# Substitutions in a minibinder for a helix-turn-helix domain protein

The target is a helix-turn-helix domain protein from Bacteroidota.

Target sequence: MEKITNDASYNEVMAKIDSLMAKGSQNVSKEELEKIHALALSAQAFEQEKYIIDAPTTLTGMIEMRMFELKLKQKDLAEKLNVSNAKLSLIMNGKQRPDIAFLKAVHIQLQVDANFILEHA

Starting binder: PSDEELYELALRQIEDVIRNAPSKEEAIHQLKMSRFGHLRLGSVDVWFAVYAELSDAIRWAEENM

Folding the sequences together gives this model.
């Protein structure tokens, strides 16, 4: 798949994705799904190169999303991040600054991008 | 995670972006990245549904923010 390098090409790729998606999940072929995937990866690469972004926009928001994704209760999250329930609560409420060990655990255990952590910690 | 949980996560992500982004342009950028960030999660059905929700949210932000 050729690399997208300008807004016009990005818009053409998105229009193609939209037309394939409009068929509905029940009506696209395996080959069409592979095409959507390839086009989406190209579009993602252009958008990511143009901007540095992860959503949510805060460290605590990202941690909460991962907690929900992994079906963790706060106790389970504290254990996974190797902190006490009390320390986790203070960090999540903005009452205590996360230390480096906590941030490494967030990266390793919750699969949060290191650049996001550096920007938002 | 189930299809329903992934869909609900996407809706919450949209709300978080719109509420917390520092500008219209930043909100739209985050929504565009989230639209692709859900690829290969869950079933094809949920992926199509999430793509549609994020596409609608992007249009809303372009018109209303």
């Amino acid at each position: 798949m050729e690399k997208i390098t300008n807004d016009a090409s990005y818009n053409e790729v998105m229009a193609k994705i939209d037309s394939l998606m409009a068929k509905g999940s029940q009506n696209v072929s395996k080959e069409e799904l592979e095409k959507i995937h390839a086009l989406a990866l190209s579009a993602q690469a252009f958008e990511q190169e143009k901007y540095i972004i992860d959503a949510p926009t805060t460290l605590t928001g990202m941690i909460e999303m991962r907690m929900f994704e992994l079906k963790l209760k706060q106790k389970d999250l504290a254990e996974k991040l190797n902190v006490s329930n009390a320390k986790l609560s203070l960090i999540m409420n903005g009452k205590q600054r996360p230390d480096i060990a906590f941030l490494k655990a967030v990266h390793i255990q919750l699969q949060v991008d290191a650049n996001f952590i550096l920007e938002h910690a | 995670p189930s299809d329903e949980e992934l869909y609900e996560l996407a809706l919450r992500q949209i709300e978080d972006v719109i509420r917390n982004a520092p500008s219209k342009e930043e909100a739209i950028h985050q929504l565009k990245m989230s639209r692709f960030g859900h690829l290969r999660l869950g079933s094809v059905d949920v992926w199509f549904a999430v793509y549609a929700e994020l596409s609608d949210a992007i249009r809303w932000a372009e018109e209303n923010m």

Every structure here is predicted, and every binding outcome is computed from those structures rather than measured.

## Trial 1: Lys32Asn/Phe36Ile/Phe48Val

Problem: Binder Lys32 rests against target Glu47, Phe36 against target Met14, Ala40, Ala43 and Gln44, and Phe48 against a patch including target Met21 and Leu33. What happens to binding with Lys32Asn/Phe36Ile/Phe48Val?

Solution: Predicted binding stays about level, so the starting design remains. The binder sits differently: Asn32 has no stable partner, Ile36 meets target Leu70, and Val48 meets target Ile36. The new pose may compensate for lost packing.

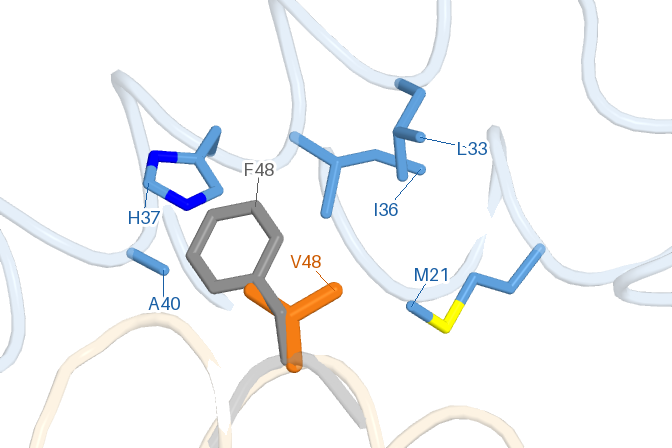
Phe48Val, with the old side chain gray, the new one orange, and target residues including Met21, Leu33 and Ile36 blue. Here and below, any dashes link polar atoms that lie close in one sampled model; the text goes by what most predictions agree on, which may be fewer bonds.

## Trial 2: Asn20Gln/Glu26Gln/Phe36Thr

Problem: Binder Asn20 and Glu26 lack lasting contacts, while Phe36 lies against target Met14 and Gln44. Is Asn20Gln/Glu26Gln/Phe36Thr harmful or helpful?

Solution: Helpful, by prediction, making this the best design so far. Gln20 reaches target Phe68 and Gln26 target Tyr51. Thr36 keeps target Met14 and Gln44 and hydrogen-bonds to target Glu47. A small hydroxyl-bearing side chain may suit this partly polar patch, though no substitution can be credited alone.

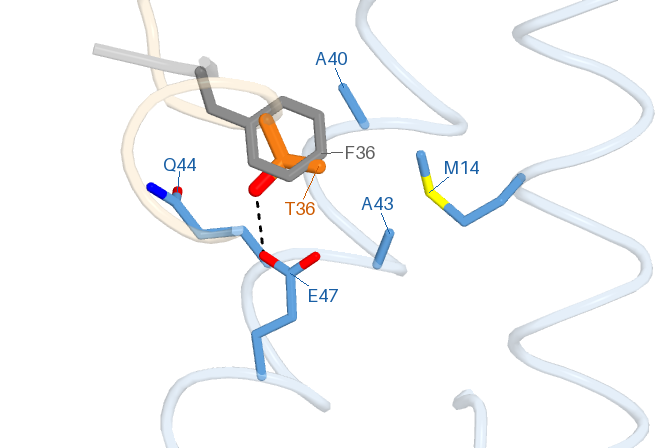
Phe36Thr beside target Met14, Gln44 and Glu47.

## Trial 3: Pro22Ala/Gln26Ser/Asp45Asn

Problem: Binder Pro22 touches target Glu64 and Phe68, Gln26 touches target Tyr51, and Asp45 hydrogen-bonds to target Ser25 and Gln26. After Pro22Ala/Gln26Ser/Asp45Asn, how well does it bind?

Solution: Far less well, the prediction says, and the binder cannot be placed reliably. Losing proline's rigidity or aspartate's charged hydrogen-bond acceptors could contribute.

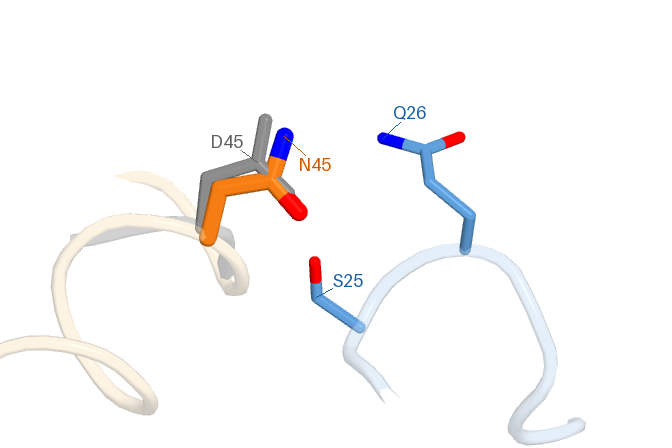
Asp45Asn, laid onto the earlier pose, beside target Ser25 and Gln26.

## Trial 4: Gln20Asn/Arg40Gly

Problem: Binder Gln20 leans on target Phe68, and loop residue Arg40 on target His37. With Gln20Asn/Arg40Gly, would binding suffer?

Solution: No, predicted binding improves, and both substitutions carry forward. The restored Asn20 only grazes target Met67, and Gly40 target His37. Binder Met33 gains target Glu47, and binder Leu39 gains target Met21. Glycine may let the loop settle better, though its effect is not isolated.

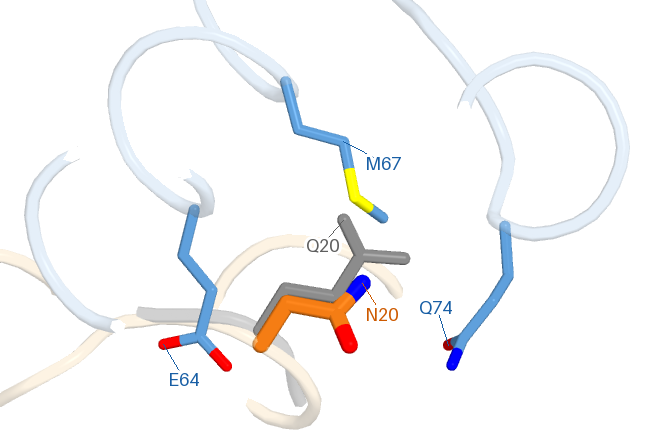
Gln20Asn near target Glu64, Met67 and Gln74.

## Trial 5: Pro22Arg/Met33Ser/Trp47Gln

Problem: Binder Pro22 now skims target Glu64, Met33 spans target Glu47, Gln48 and Tyr51, and Trp47 covers target Leu33 and Ile36. Does Pro22Arg/Met33Ser/Trp47Gln make a worse binder?

Solution: No, it is predicted to bind about the same, and is not kept. Arg22 lies against target Glu64, Gln47 hydrogen-bonds to target His37, and Ser33 just brushes target Glu47. Gains and losses may cancel.

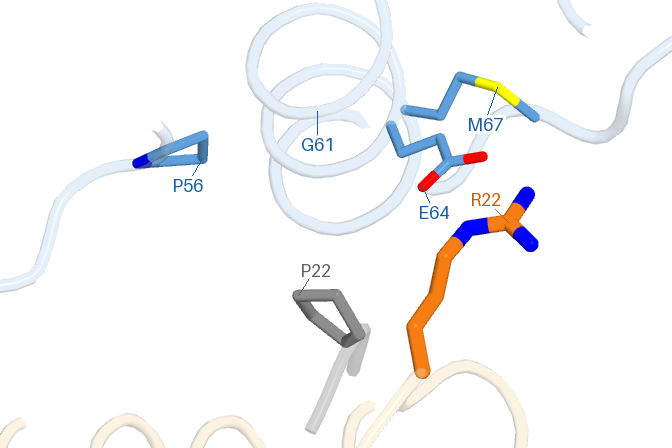
Pro22Arg near target Pro56, Gly61 and Glu64.

## Trial 6: Tyr51Arg

Problem: Tyr51, on the binder's third helix, nestles against target Met14, Ile17 and Met21 and hydrogen-bonds to target Asp18. What happens to binding with Tyr51Arg?

Solution: Predicted binding deteriorates sharply, leaving no dependable pose. Arginine could in principle pair with aspartate, but it probably cannot replace an aromatic ring on this hydrophobic patch.

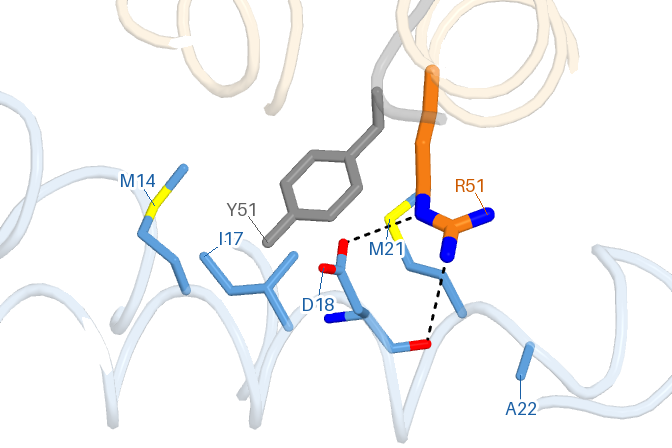
Tyr51Arg beside target Met14, Ile17, Asp18 and Met21.

## Trial 7: Ser34Met/Arg35Ile

Problem: On the binder's second helix, Ser34 has no regular partner and Arg35 only grazes target Tyr10 and Met14. Does Ser34Met/Arg35Ile harm or help?

Solution: It does great harm in the prediction. Met34 finds no partner, and Ile35 skims target Met14. Contacts with target Ser25 and Lys50 disappear elsewhere, suggesting an indirect effect on how the helices sit.

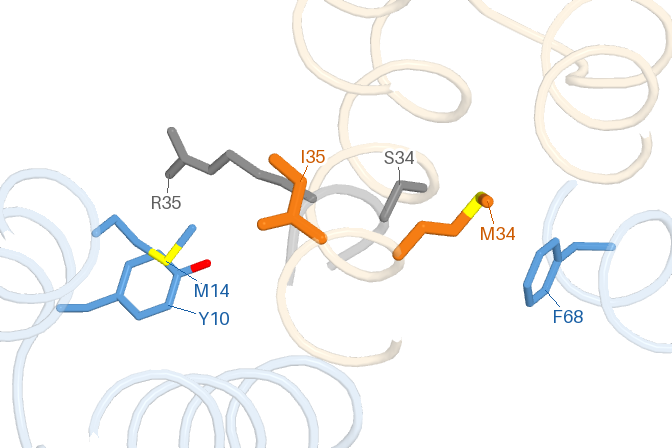
Ser34Met/Arg35Ile with target Tyr10, Met14 and Phe68.

## Trial 8: Lys32Ile/Met33Val

Problem: Binder Lys32 and Met33 both touch target Glu47, and Met33 also reaches target Gln48 and Tyr51. How well does the design bind after Lys32Ile/Met33Val?

Solution: Less well, as modelled. The pose shifts: Ile32 meets target Gln44 and Glu47, Val33 loses contact, and binder Thr36 loses its hydrogen bond to target Glu47. That disturbance may outweigh new contacts elsewhere.

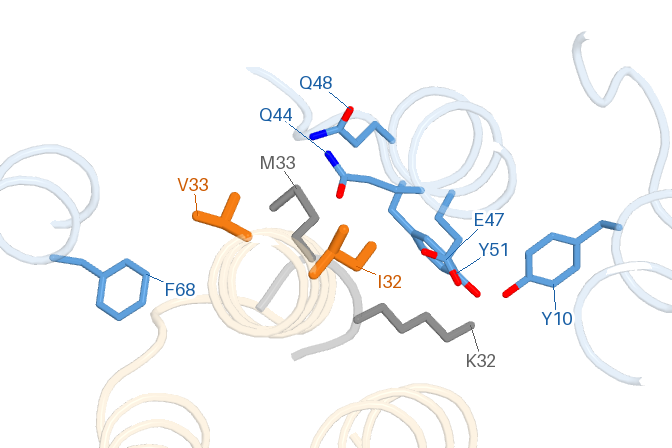
Lys32Ile/Met33Val near target Gln44, Glu47, Gln48 and Tyr51.

## Trial 9: Asn20His/Lys32Asn/Met33Val

Problem: Binder Asn20 brushes target Met67, while Lys32 and Met33 share target Glu47. Would binding suffer under Asn20His/Lys32Asn/Met33Val?

Solution: No, it is expected to hold steady, and the best design so far stands. In a shifted pose, His20 is free, Asn32 makes only glancing contacts, and Val33 touches target Glu47. A new salt bridge from binder Arg35 to target Asp18 may compensate. Valine's effect seems to depend on the accompanying substitutions.

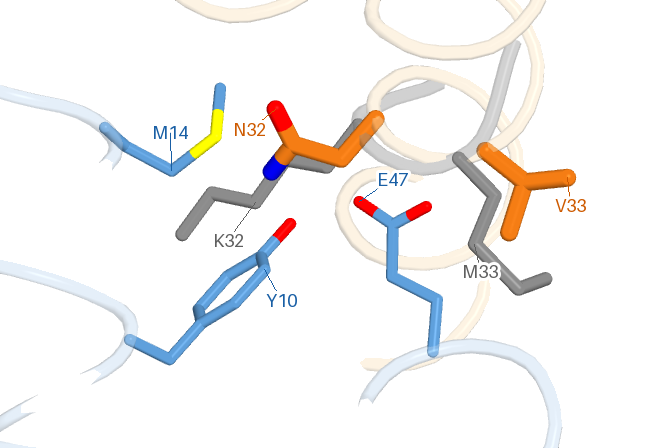
Lys32Asn/Met33Val near target Tyr10, Met14 and Glu47.

## Trial 10: Arg35Leu

Problem: Binder Arg35 lies just within reach of target Tyr10 and Met14. Is the binder worse after Arg35Leu?

Solution: Yes, it is predicted to bind worse. Leu35 grazes target Met14, and despite some new packing elsewhere, contacts with target Ser25 and Lys50 vanish again. Arginine's own sparse contacts do not explain this, but its charge may help orient the binder.

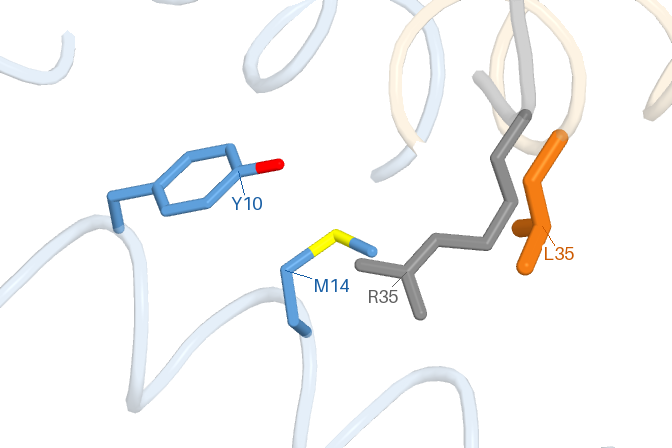
Arg35Leu beside target Tyr10 and Met14.

## Trial 11: Asn20Tyr/Ala21Leu/Met33Gln

Problem: Binder Asn20 skims target Met67, Ala21 has no stable partner, and Met33 spans target Glu47, Gln48 and Tyr51. What does Asn20Tyr/Ala21Leu/Met33Gln do to binding?

Solution: Computed binding stays about level, so nothing carries forward. Tyr20 and Leu21 meet target Phe68, Tyr20 also reaches target Lys71 through Lys73, and binder Asp16 forms a salt bridge with target Lys71. Gln33 keeps only target Glu47, perhaps offsetting those gains.

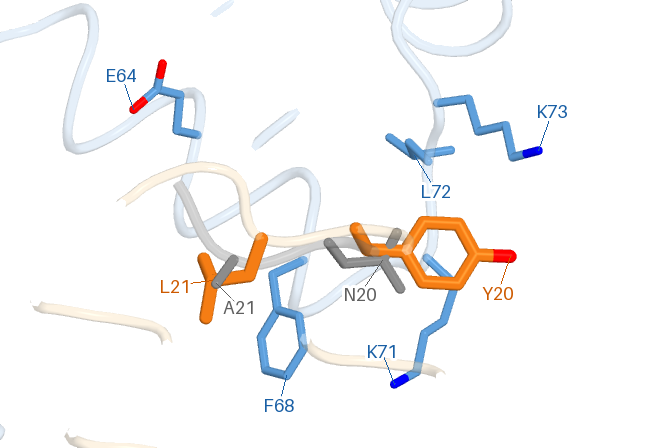
Asn20Tyr/Ala21Leu near target Phe68, Lys71, Leu72 and Lys73.

## Trial 12: Asp16Gly

Problem: In the best design so far, Asp16 on the first helix makes no lasting target contact. Is Asp16Gly harmful or helpful?

Solution: Neither; it is predicted to be roughly neutral and is not kept. Gly16 is also unengaged, so this side chain probably contributes little here.

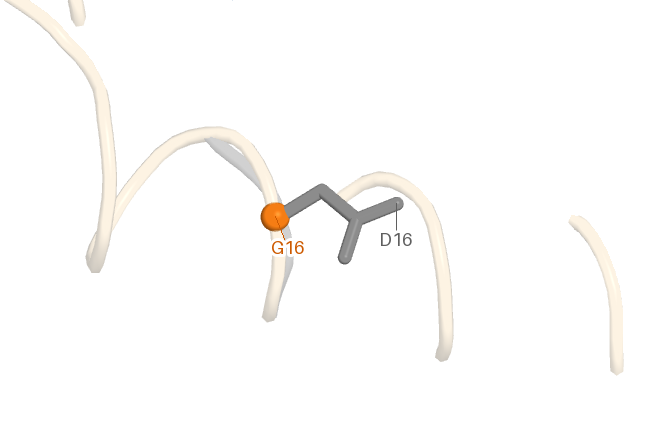
Asp16Gly, with no target residue close enough to draw.

## Trial 13: Gln30Ala/Arg35Tyr/Val44Tyr

Problem: Binder Gln30 touches target Phe68, Arg35 brushes target Tyr10 and Met14, and Val44 rests on target Ser25 and Leu33. After Gln30Ala/Arg35Tyr/Val44Tyr, how well does it bind?

Solution: Less well, by prediction. Ala30 retains target Phe68, and Tyr44 target Leu33. Tyr35 meets target Met14 and hydrogen-bonds to target Asp18, while binder Tyr51 loses target Asp18 and Ile17, and binder Asp45 loses target Ser25. The new bond may displace more useful ones.

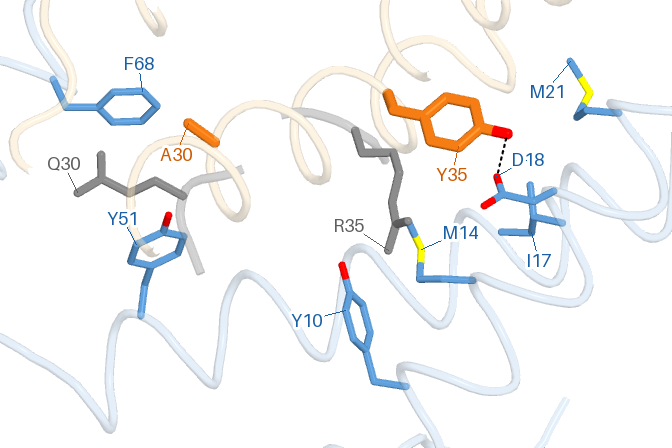
Gln30Ala/Arg35Tyr with target Met14, Asp18 and Phe68.

## Trial 14: Gln30Gly/Met33Arg/Tyr51Asn

Problem: Binder Gln30 touches target Phe68, Met33 spans target Glu47, Gln48 and Tyr51, and the binder's own Tyr51 covers the patch around target Ile17. Would Gln30Gly/Met33Arg/Tyr51Asn hurt binding?

Solution: Yes, predicted binding suffers greatly. The pose shifts, Gly30 loses contact, Arg33 keeps only target Glu47, and Asn51 only target Met21. Losing the ring is a plausible cause, given Tyr51Arg, though the other substitutions may contribute.

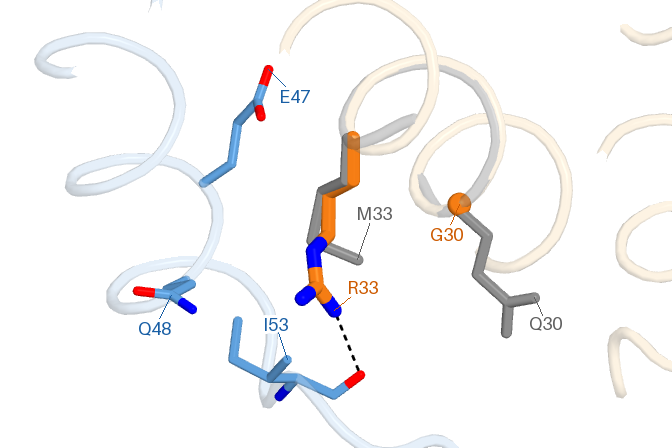
Gln30Gly/Met33Arg near target Glu47, Gln48 and Ile53.

## Trial 15: Arg12Asp/Pro22Leu/Gln30Phe

Problem: Binder Arg12 has no regular partner, Pro22 grazes target Glu64, and Gln30 touches target Phe68. Does Arg12Asp/Pro22Leu/Gln30Phe give a worse binder?

Solution: No, modelled binding is about the same, and the variant is set aside. Asp12 stays free, Leu22 meets target Gly61, and Phe30 meets target Tyr51. This region appears to tolerate exchanging partners.

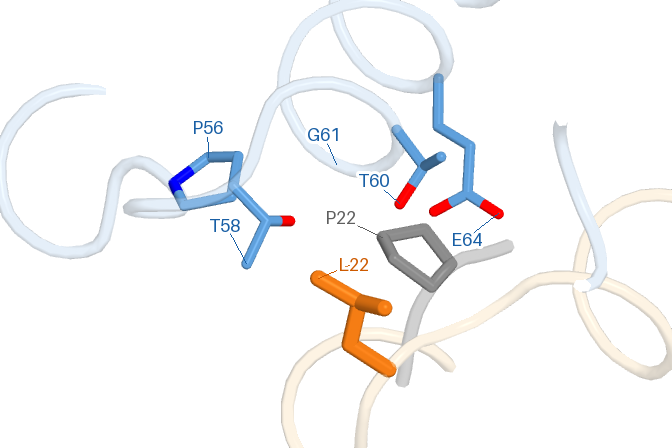
Pro22Leu near target Pro56, Gly61 and Glu64.

## Trial 16: Trp60Tyr

Problem: Trp60, late in the binder's third helix, has no stable target contact. What happens to binding with Trp60Tyr?

Solution: Predicted binding stays about level, and tryptophan remains. Tyr60 also lacks a partner, which probably explains the tolerance.

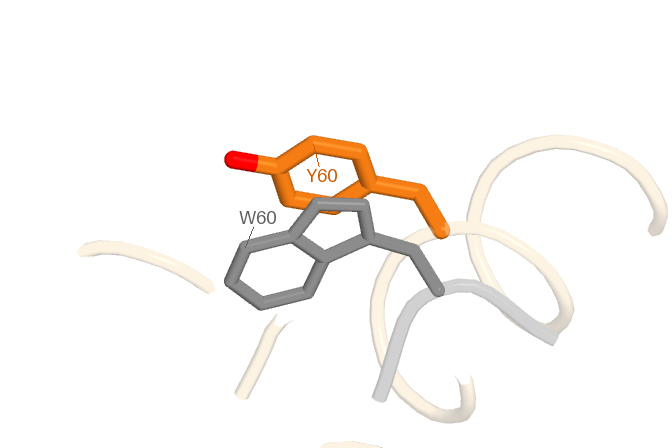
Trp60Tyr, with no target residue near enough to show.

## Trial 17: Trp47Gln

Problem: Trp47, on the binder's third helix, covers target Leu33 and Ile36. Is Trp47Gln alone harmful or helpful?

Solution: Helpful, the prediction says, and it is kept. Gln47 hydrogen-bonds to target His37, and binder Asn20 gains target Phe68. A polar partner for the histidine seems to suit this spot better than a bulky ring. In trial 5, the accompanying substitutions may have masked that benefit.

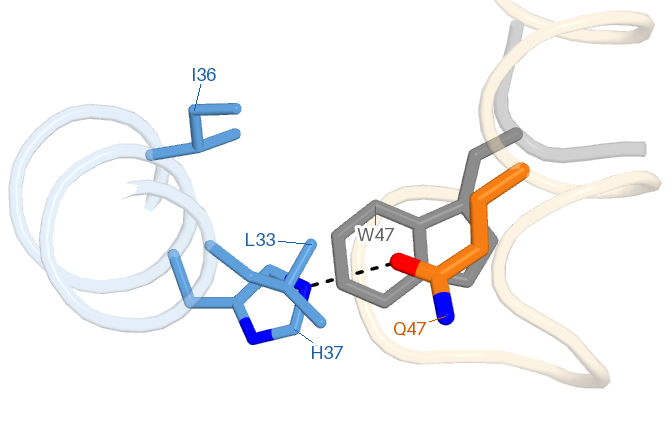
Trp47Gln beside target Leu33, Ile36 and His37.

## Glu26Gln/Phe36Thr/Arg40Gly/Trp47Gln

The best design overall comes from trial 17. It differs from the start by these four substitutions and is predicted to bind far better, with a confidently modelled interface.

Final binder: PSDEELYELALRQIEDVIRNAPSKEQAIHQLKMSRTGHLGLGSVDVQFAVYAELSDAIRWAEENM

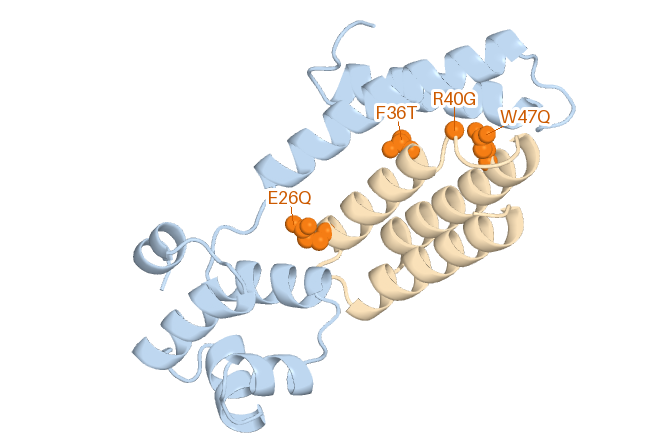
The final complex, with the target pale blue, the binder pale orange, and side chains that differ from the start as orange spheres.

## What this target wants from a binder

The predictions favor aromatic packing from the binder's third helix. Tyr51 has the clearest support, covering target Met14, Ile17 and Met21 while hydrogen-bonding to target Asp18. Binder Phe48 covers target Met21, Gly24, Ser25 and Val28, although a differently posed variant containing valine ranks about level.

Around that packing, they favor hydrogen bonds: binder Gln47 to target His37, Thr36 to target Glu47, Asp45 to target Ser25, and Gln26 and His29 to target Asp54. Of these, only Gln47 is tested alone. The best design also has a flexible glycine at binder position 40 and a long Met33 across target Glu47, Gln48 and Tyr51, though some combinations tolerate replacing the methionine.

The predictions argue against trading binder Tyr51 for arginine or asparagine, making binder Arg35 hydrophobic or aromatic, and combining Pro22Ala/Gln26Ser/Asp45Asn. They do not reliably reward extra contacts, so a new one is best weighed against whatever it displaces.